Mutational analysis of a minibinder against a YbaB/EbfC family protein

The target was a YbaB/EbfC family DNA-binding protein from Mycobacteriaceae. Its site comprised an exposed β-strand edge, the loop following it and a neighboring helix.

Target sequence: MAVYEYPDYQAHAAMVAGMKERIQRMNKVLVRLEQEWDNAGMDARSSNHDVALSVDCKGRLMSLSLAEGCTTRYDHIGLEELINATLKKAVTDMNEETLHIEREIGEEARGS

Starting minibinder, 78 residues: SSKPMILVLAIDPKKRSATIQVLPADADGLTDEQIEEAEAAGFYVAVEPIDSDEEPDAFTRNISRYVREFVERVRAAA

Co-folded model of the target and the binder:
Amino acid sequence: MAVYEYPDYQAHAAMVAGMKERIQRMNKVLVRLEQEWDNAGMDARSSNHDVALSVDCKGRLMSLSLAEGCTTRYDHIGLEELINATLKKAVTDMNEETLHIEREIGEEARGS
Amino acid sequence: SSKPMILVLAIDPKKRSATIQVLPADADGLTDEQIEEAEAAGFYVAVEPIDSDEEPDAFTRNISRYVREFVERVRAAA
């Protein structure tokens, strides 16, 4: 971590910490509501970690982070393709978990 | 069905990074003062309402527009 700071770094760090604090408080409320409703959701990252995202149980995008410097590796079309591929992975992983649970429930019901 | 949602976009053009969050519209802790402090520090911050009940694709369309805006703002700042 960069402990020694330029004067402007402290102003930036305070602002980022304030925004993270708001996001963290909101995440607590969302987690409680999701637990009462469904608890389903999925996170995904691209293989190069430039993109991180989360979806809810209906596949709706809830958060997206684009890493420092990703615009040097991608133009806007390439970045959209990477985001879409990462979102597809999250939705696919969510669907596979759902099918796995359904398969286990069906096997228990049949007693096989 | 749904509660009102907002989309919060924060772009750091110097680090070339962005964070986009979907939050309930009644979320605490994103004050006008915090937005003004971020903008004075060189960040771009946008807050937009989202109607999550009407369009399955509304979040995807907004994200594509914000990705274009992100890239454009980062390159203009270079």

All structures and outcomes were computed, so statements about binding describe the quality of a predicted interface, untested by experiment.

Initially, Ala18, Ile20 and Val22 in the binder's second strand paired through backbone hydrogen bonds with target Leu66, Leu64 and Met62. The binder's second helix covered target Leu61, His76, Leu79 and Ile83. Each variant was made from and compared with the baseline, the best design up to that point.

1. The variant p.Lys15Glu/p.Arg68Asn ranked worse than the starting design. Binder loop residue Lys15 had rested against target Glu68, and helical Arg68 against target His76, but the variant could not be placed reliably. Repulsion between the new glutamate and target Glu68 may have contributed, although neither mutation was tested alone.

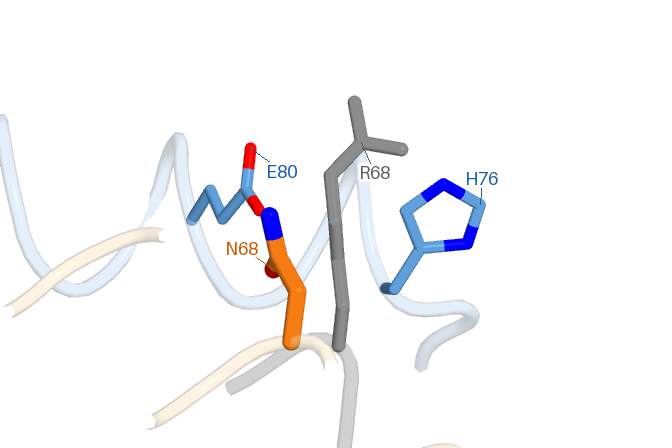
The p.Arg68Asn mutation laid onto the earlier pose near target His76 and Glu80, with the old side chain gray, the new one orange and target residues blue. Here and below, any dashes link polar atoms that lie close in one sampled model; the description keeps to bonds found in a majority of the models.

2. The mutation p.Ala27Glu gave a poorer predicted binder. This binder loop alanine had made no lasting contact with the target, so the contacts did not explain why the binding mode became uncertain.

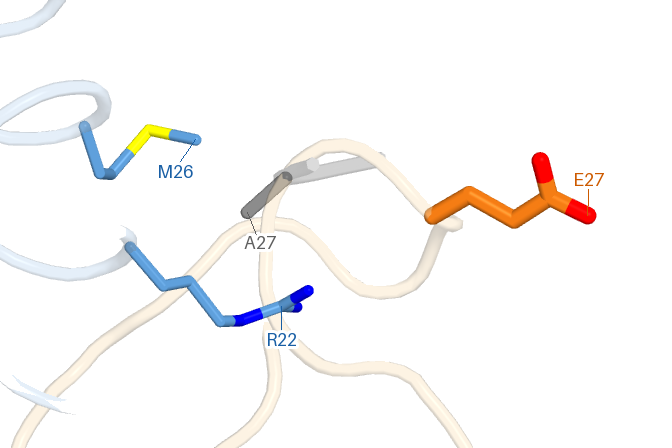
The p.Ala27Glu mutation laid onto the earlier pose, with target Arg22 and Met26.

3. The pair p.Ala10Gly/p.Val74Ala was disfavored by the calculation. Binder Ala10, in the first strand, had grazed target Met19, while Val74 in the second helix had leaned on target Thr71. No dependable pose emerged, perhaps because glycine loosened the strand or alanine offered less packing surface.

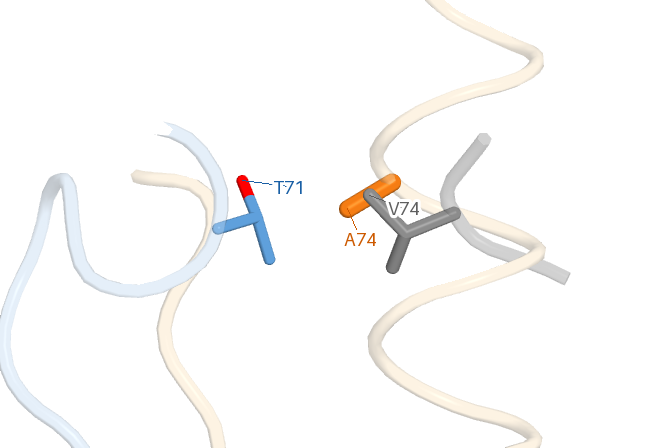
The p.Val74Ala mutation beside target Thr71.

4. With p.Ile6Lys, the design ranked about the same, and the starting sequence remained the baseline. The pose shifted, but neither side chain at this first-strand position engaged the target consistently.

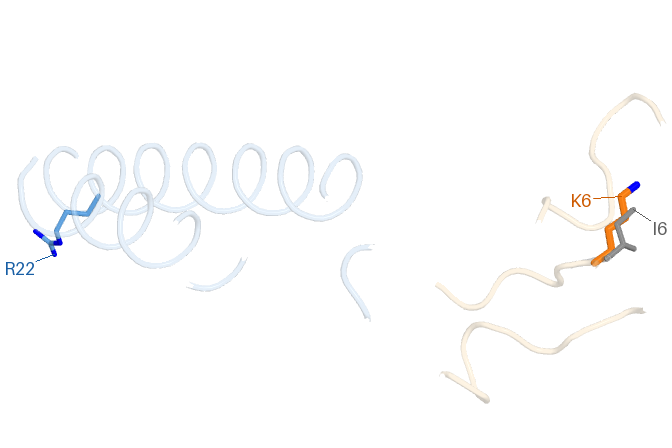
The p.Ile6Lys mutation with target Arg22.

5. The variant p.Ser17Thr/p.Thr19Ile/p.Arg68Val was predicted to bind more tightly and became the baseline. The two strand positions kept their partners, whereas binder Val68 reached target Leu79 and Glu80 as well as His76. As the pose moved, binder Arg16 gained backbone hydrogen bonds to target Cys70 and Thr71, while binder Val67 and Phe70 lost some packing. The β-branched residues may have suited the strand, and valine the nonpolar target leucine, but their effects were not separated.

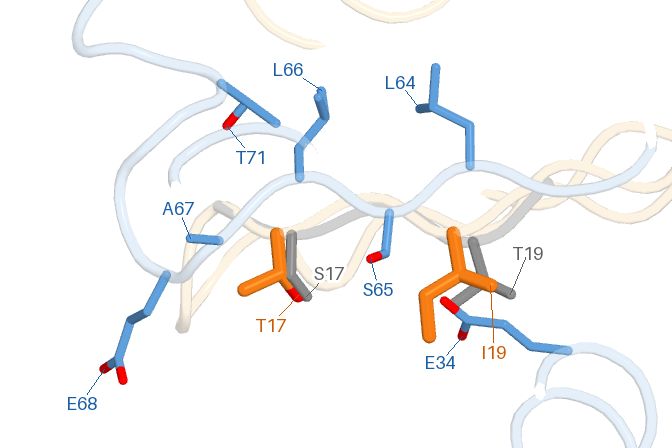
The p.Ser17Thr/p.Thr19Ile mutations near target Leu64, Ser65, Leu66 and Glu68, with the old binder laid onto the new pose.

6. The mutation p.Leu7Ala ranked better and was carried forward. Neither residue at this first-strand position held a target contact. Nevertheless, binder Ser64 settled against target Glu80 and Ile83, and binder Val67 against the same isoleucine, while contacts with target Gly59, Arg60 and Ser63 were lost. The benefit was presumably indirect, with the smaller side chain altering how the binder sat.

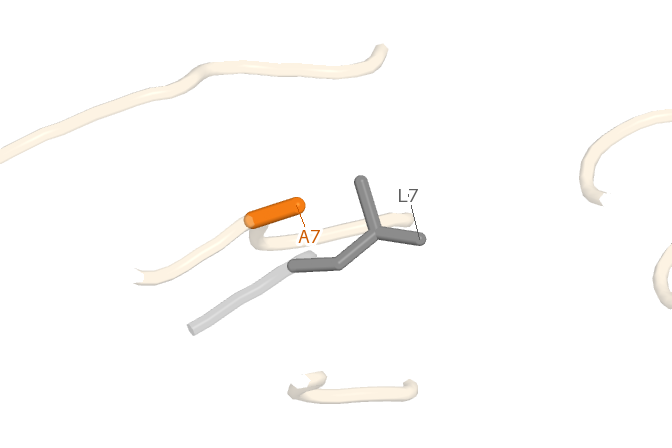
The p.Leu7Ala mutation, with no target residue near enough to draw.

7. The pair p.Ile19Thr/p.Pro56Ala was favored by the calculation and became the baseline. Restored binder Thr19 only brushed the target strand, and Ala56 in the second helix lay against target Arg60, as proline had. Binder Asp53 gained a salt bridge to that arginine, and binder Thr17 traded a hydrogen bond to target Leu66 for packing against target Glu68. Replacing the rigid proline may have let the helix adjust, although this variant alone could not assign the credit.

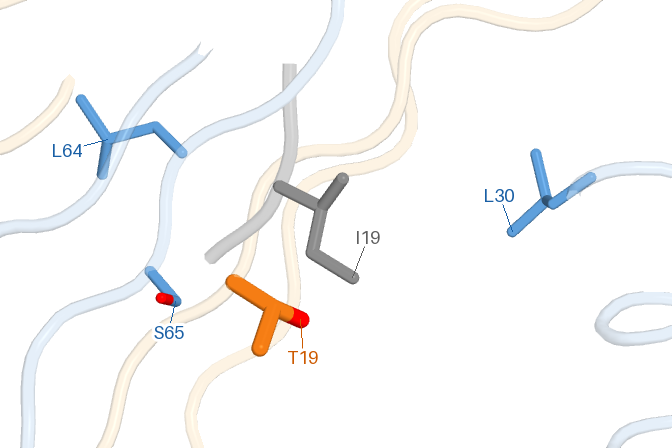
The p.Ile19Thr mutation with target Leu30, Leu64 and Ser65.

8. The variant p.Asp57Glu/p.Thr60Leu was expected to be a much weaker binder. In the binder's second helix, Asp57 had formed a salt bridge with target Arg60, which the longer glutamate failed to keep. Binder Leu60 contacted target Val55, Leu61 and Leu87, but lacked the hydroxyl through which threonine had bonded to the target Leu61 backbone. Either lost polar interaction could have mattered.

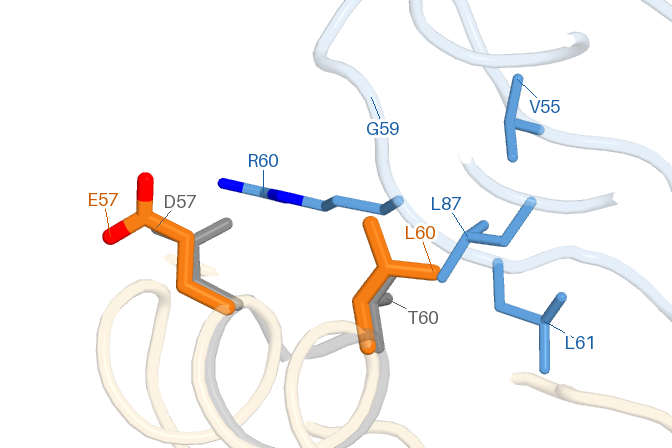
The p.Asp57Glu/p.Thr60Leu mutations among target Val55, Arg60, Leu61 and Leu87.

9. The pair p.Thr19Ile/p.Phe43Leu left the ranking essentially unchanged and was not retained. Binder residue 19 still skimmed target Leu64 and Ser65, and loop residue 43 stayed outside the interface. Binder Thr17 regained its hydrogen bond to target Leu66 at the expense of packing against target Glu68, apparently an even exchange.

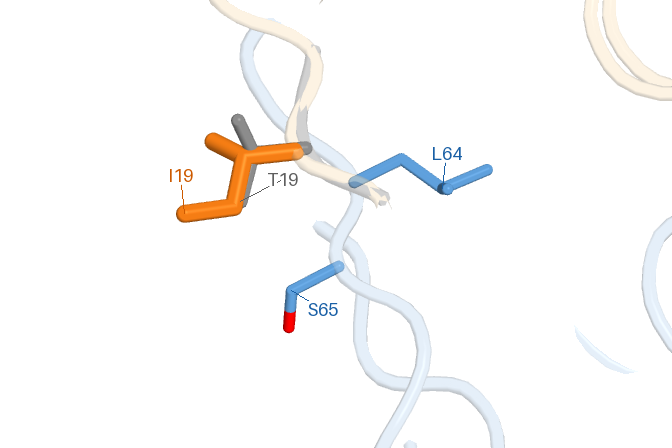
The p.Thr19Ile mutation beside target Leu64 and Ser65.

10. The variant p.Arg16Gln/p.Glu37Asp was predicted to bind about as well as the baseline, which stood. Binder Gln16 preserved the main-chain hydrogen bonds to target Gly69, Cys70 and Thr71, suggesting that this position worked chiefly through its backbone. Residue 37, in the binder's first helix, had no regular target partner in either form.

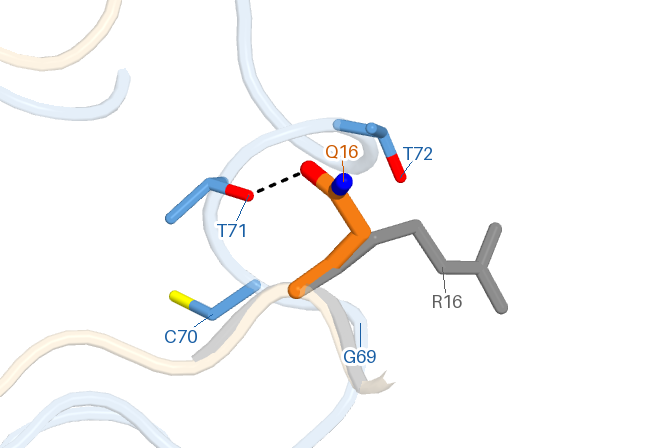
The p.Arg16Gln mutation with target Gly69, Cys70, Thr71 and Thr72.

11. The combination p.Met5Lys/p.Thr19Ile/p.Asp51Asn ranked worse. The binder adopted a different pose, in which its Ile19 met target Leu30 and Glu34 instead of the strand edge. Binder positions 5 (first strand) and 51 (loop) lacked stable target contacts before and after, leaving the cause of the rearrangement unclear.

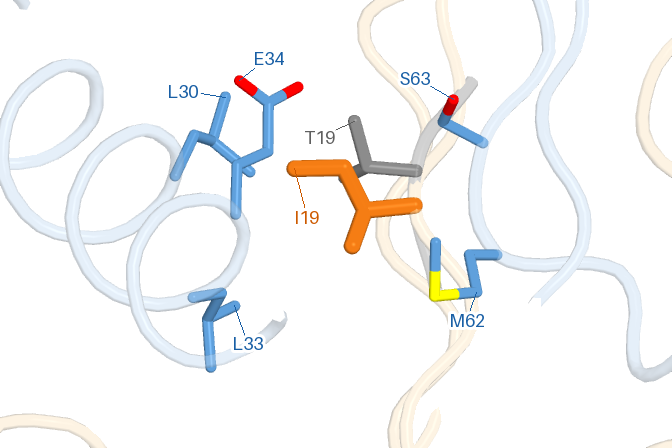
The p.Thr19Ile mutation near target Leu30, Leu33 and Glu34, with the old binder laid onto the new pose.

12. The variant p.Lys15Tyr/p.Val22Ala/p.Ala56Ser was predicted to bind far more weakly. Binder Lys15 and Val22 had made backbone hydrogen bonds to target Gly69 and Met62, at opposite ends of the paired strand. These disappeared, along with the pairing of binder Arg16 to the target loop, and binder Ser56 scarcely reached target Arg60. The pairing seemed to have frayed at both ends, though no single mutation could be blamed.

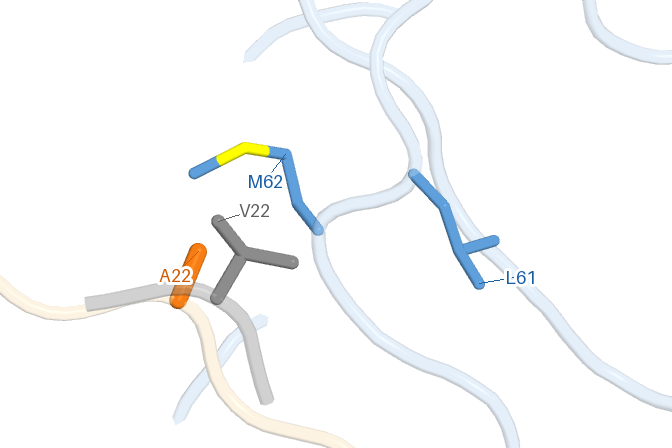
The p.Val22Ala mutation near target Leu61 and Met62, with the old binder laid onto the new pose.

13. On its own, p.Thr19Ile ranked level with the baseline and was not kept. Either binder side chain made only glancing contact with target Leu64 and Ser65. Because this reversal had little effect, the gain in variant 7 probably came from p.Pro56Ala.

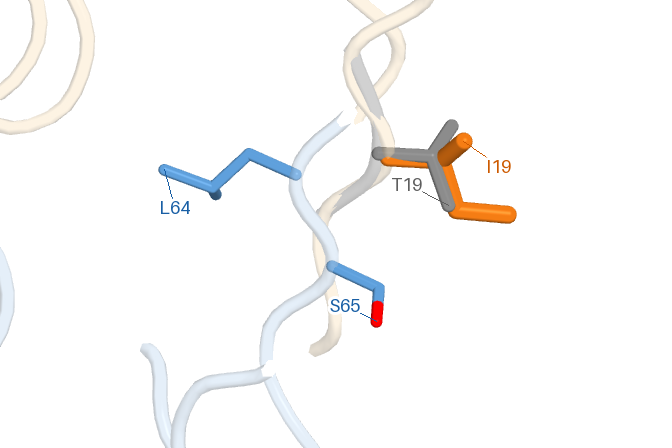
The p.Thr19Ile mutation with target Leu64 and Ser65.

14. The combination p.Lys15Arg/p.Ala38Ile/p.Val68Ala was neither favored nor disfavored by the calculation, so the baseline remained. Binder Arg15 added a salt bridge to target Glu68, and Ile38 in the first helix met target Met26. Binder Ala68 lost contact with target Leu79, which binder Val71 picked up. Gains and losses may have cancelled, or each may have been small.

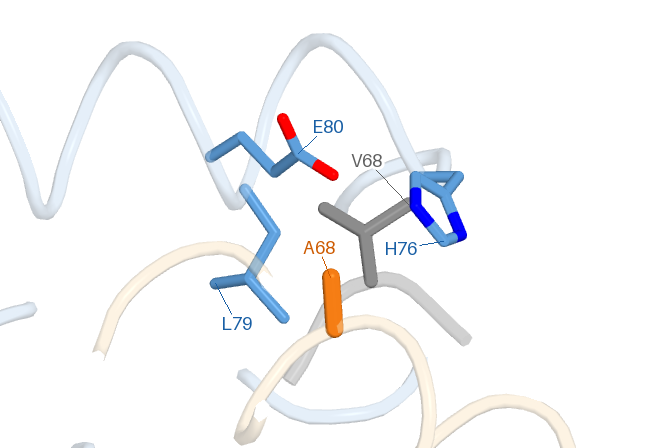
The p.Val68Ala mutation facing target His76, Leu79 and Glu80.

15. The pair p.Thr60Leu/p.Val68Met gave a far poorer predicted binder. Along the binder helix, Leu60 retained only target Leu87, losing the hydrogen bond to target Leu61, and Met68 retained only target His76. Binder Lys15 and Arg16 also lost their backbone bonds to target Gly69. Replacement of binder Thr60 was shared with variant 8, which cast suspicion on it without isolating it.

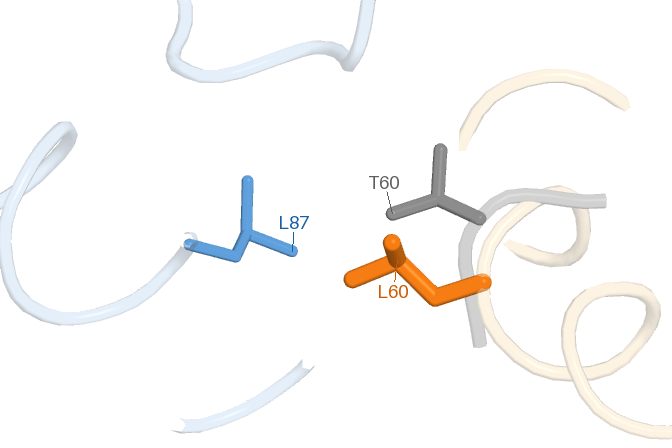
The p.Thr60Leu mutation near target Leu87, with the old binder laid onto the new pose.

16. The variant p.Gln34Tyr/p.Asp53Tyr/p.Thr60Phe ranked far worse and yielded no reliable complex. Binder Gln34, in the first helix, had lain outside the interface, but Asp53 and Thr60 had made polar bonds to target Arg60 and Leu61. The aromatic replacements removed the charge at binder position 53 and the hydroxyl at 60, and were plausibly too bulky as well.

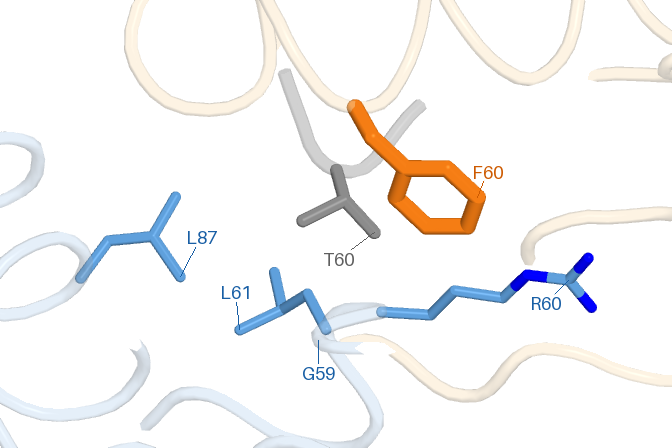
The p.Thr60Phe mutation with target Gly59, Arg60, Leu61 and Leu87.

17. The combination p.Ala18His/p.Val22Ile/p.Leu23Ser was strongly disfavored by the calculation. In the binder's second strand, His18 lost the backbone pairing with target Leu66, and Ile22 left target Met62 for Leu61; position 23 had no persistent contact either way. Backbone bonds to the target loop were also lost. Histidine may have been too large for the space alanine occupied, but it was not tested separately.

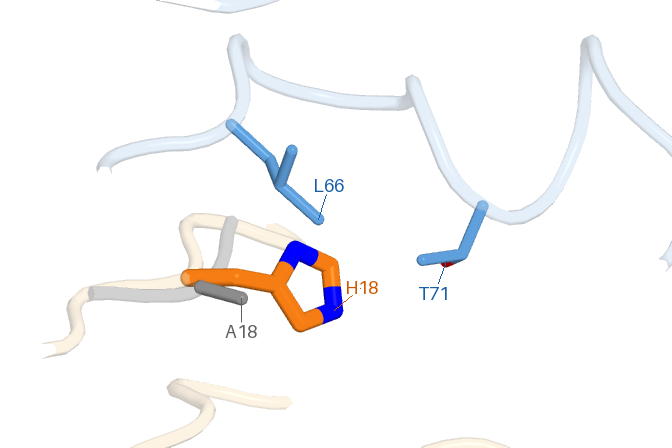
The p.Ala18His mutation near target Leu66 and Thr71, with the old binder laid onto the new pose.

The best design was variant 7, which differed from the start by p.Leu7Ala/p.Ser17Thr/p.Pro56Ala/p.Arg68Val. It ranked far better than the starting design, and its interface was predicted with confidence.

Final sequence: SSKPMIAVLAIDPKKRTATIQVLPADADGLTDEQIEEAEAAGFYVAVEPIDSDEEADAFTRNISRYVVEFVERVRAAA

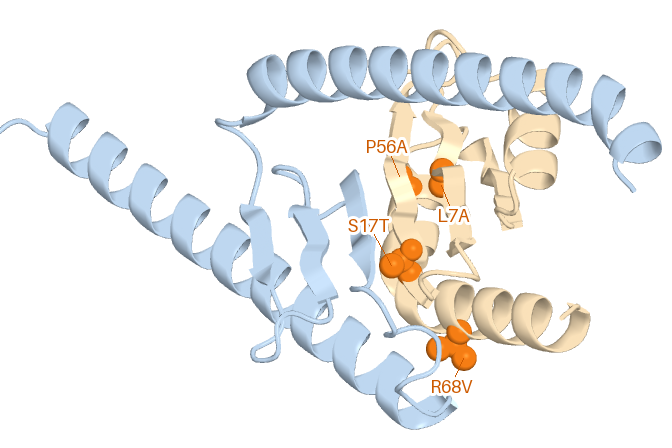
The final complex, with the target pale blue, the binder pale orange and side chains that differ from the start as orange spheres.

Overall, the predictions favored a binder strand paired with target Met62, Leu64 and Leu66 through nonpolar Val22, Ile20 and small Ala18, with positions 15 and 16 bonding to the target loop through their backbones. Arginine at binder position 15, glutamine at 16 and either threonine or isoleucine at 19 were tolerated.

On the binder helix, they favored aspartates at 53 and 57 and alanine at 56 around target Arg60, with a small, hydroxyl-bearing Thr60 at the target Leu61 backbone. Binder Ile63, Ser64, Val67 and a compact nonpolar residue at 68 completed the packing, while Ala7 appeared to help indirectly. The changes to avoid were bulky residues at binder positions 18 and 60, loss of the aspartates and replacement of Val22, although each was tested only alongside other mutations.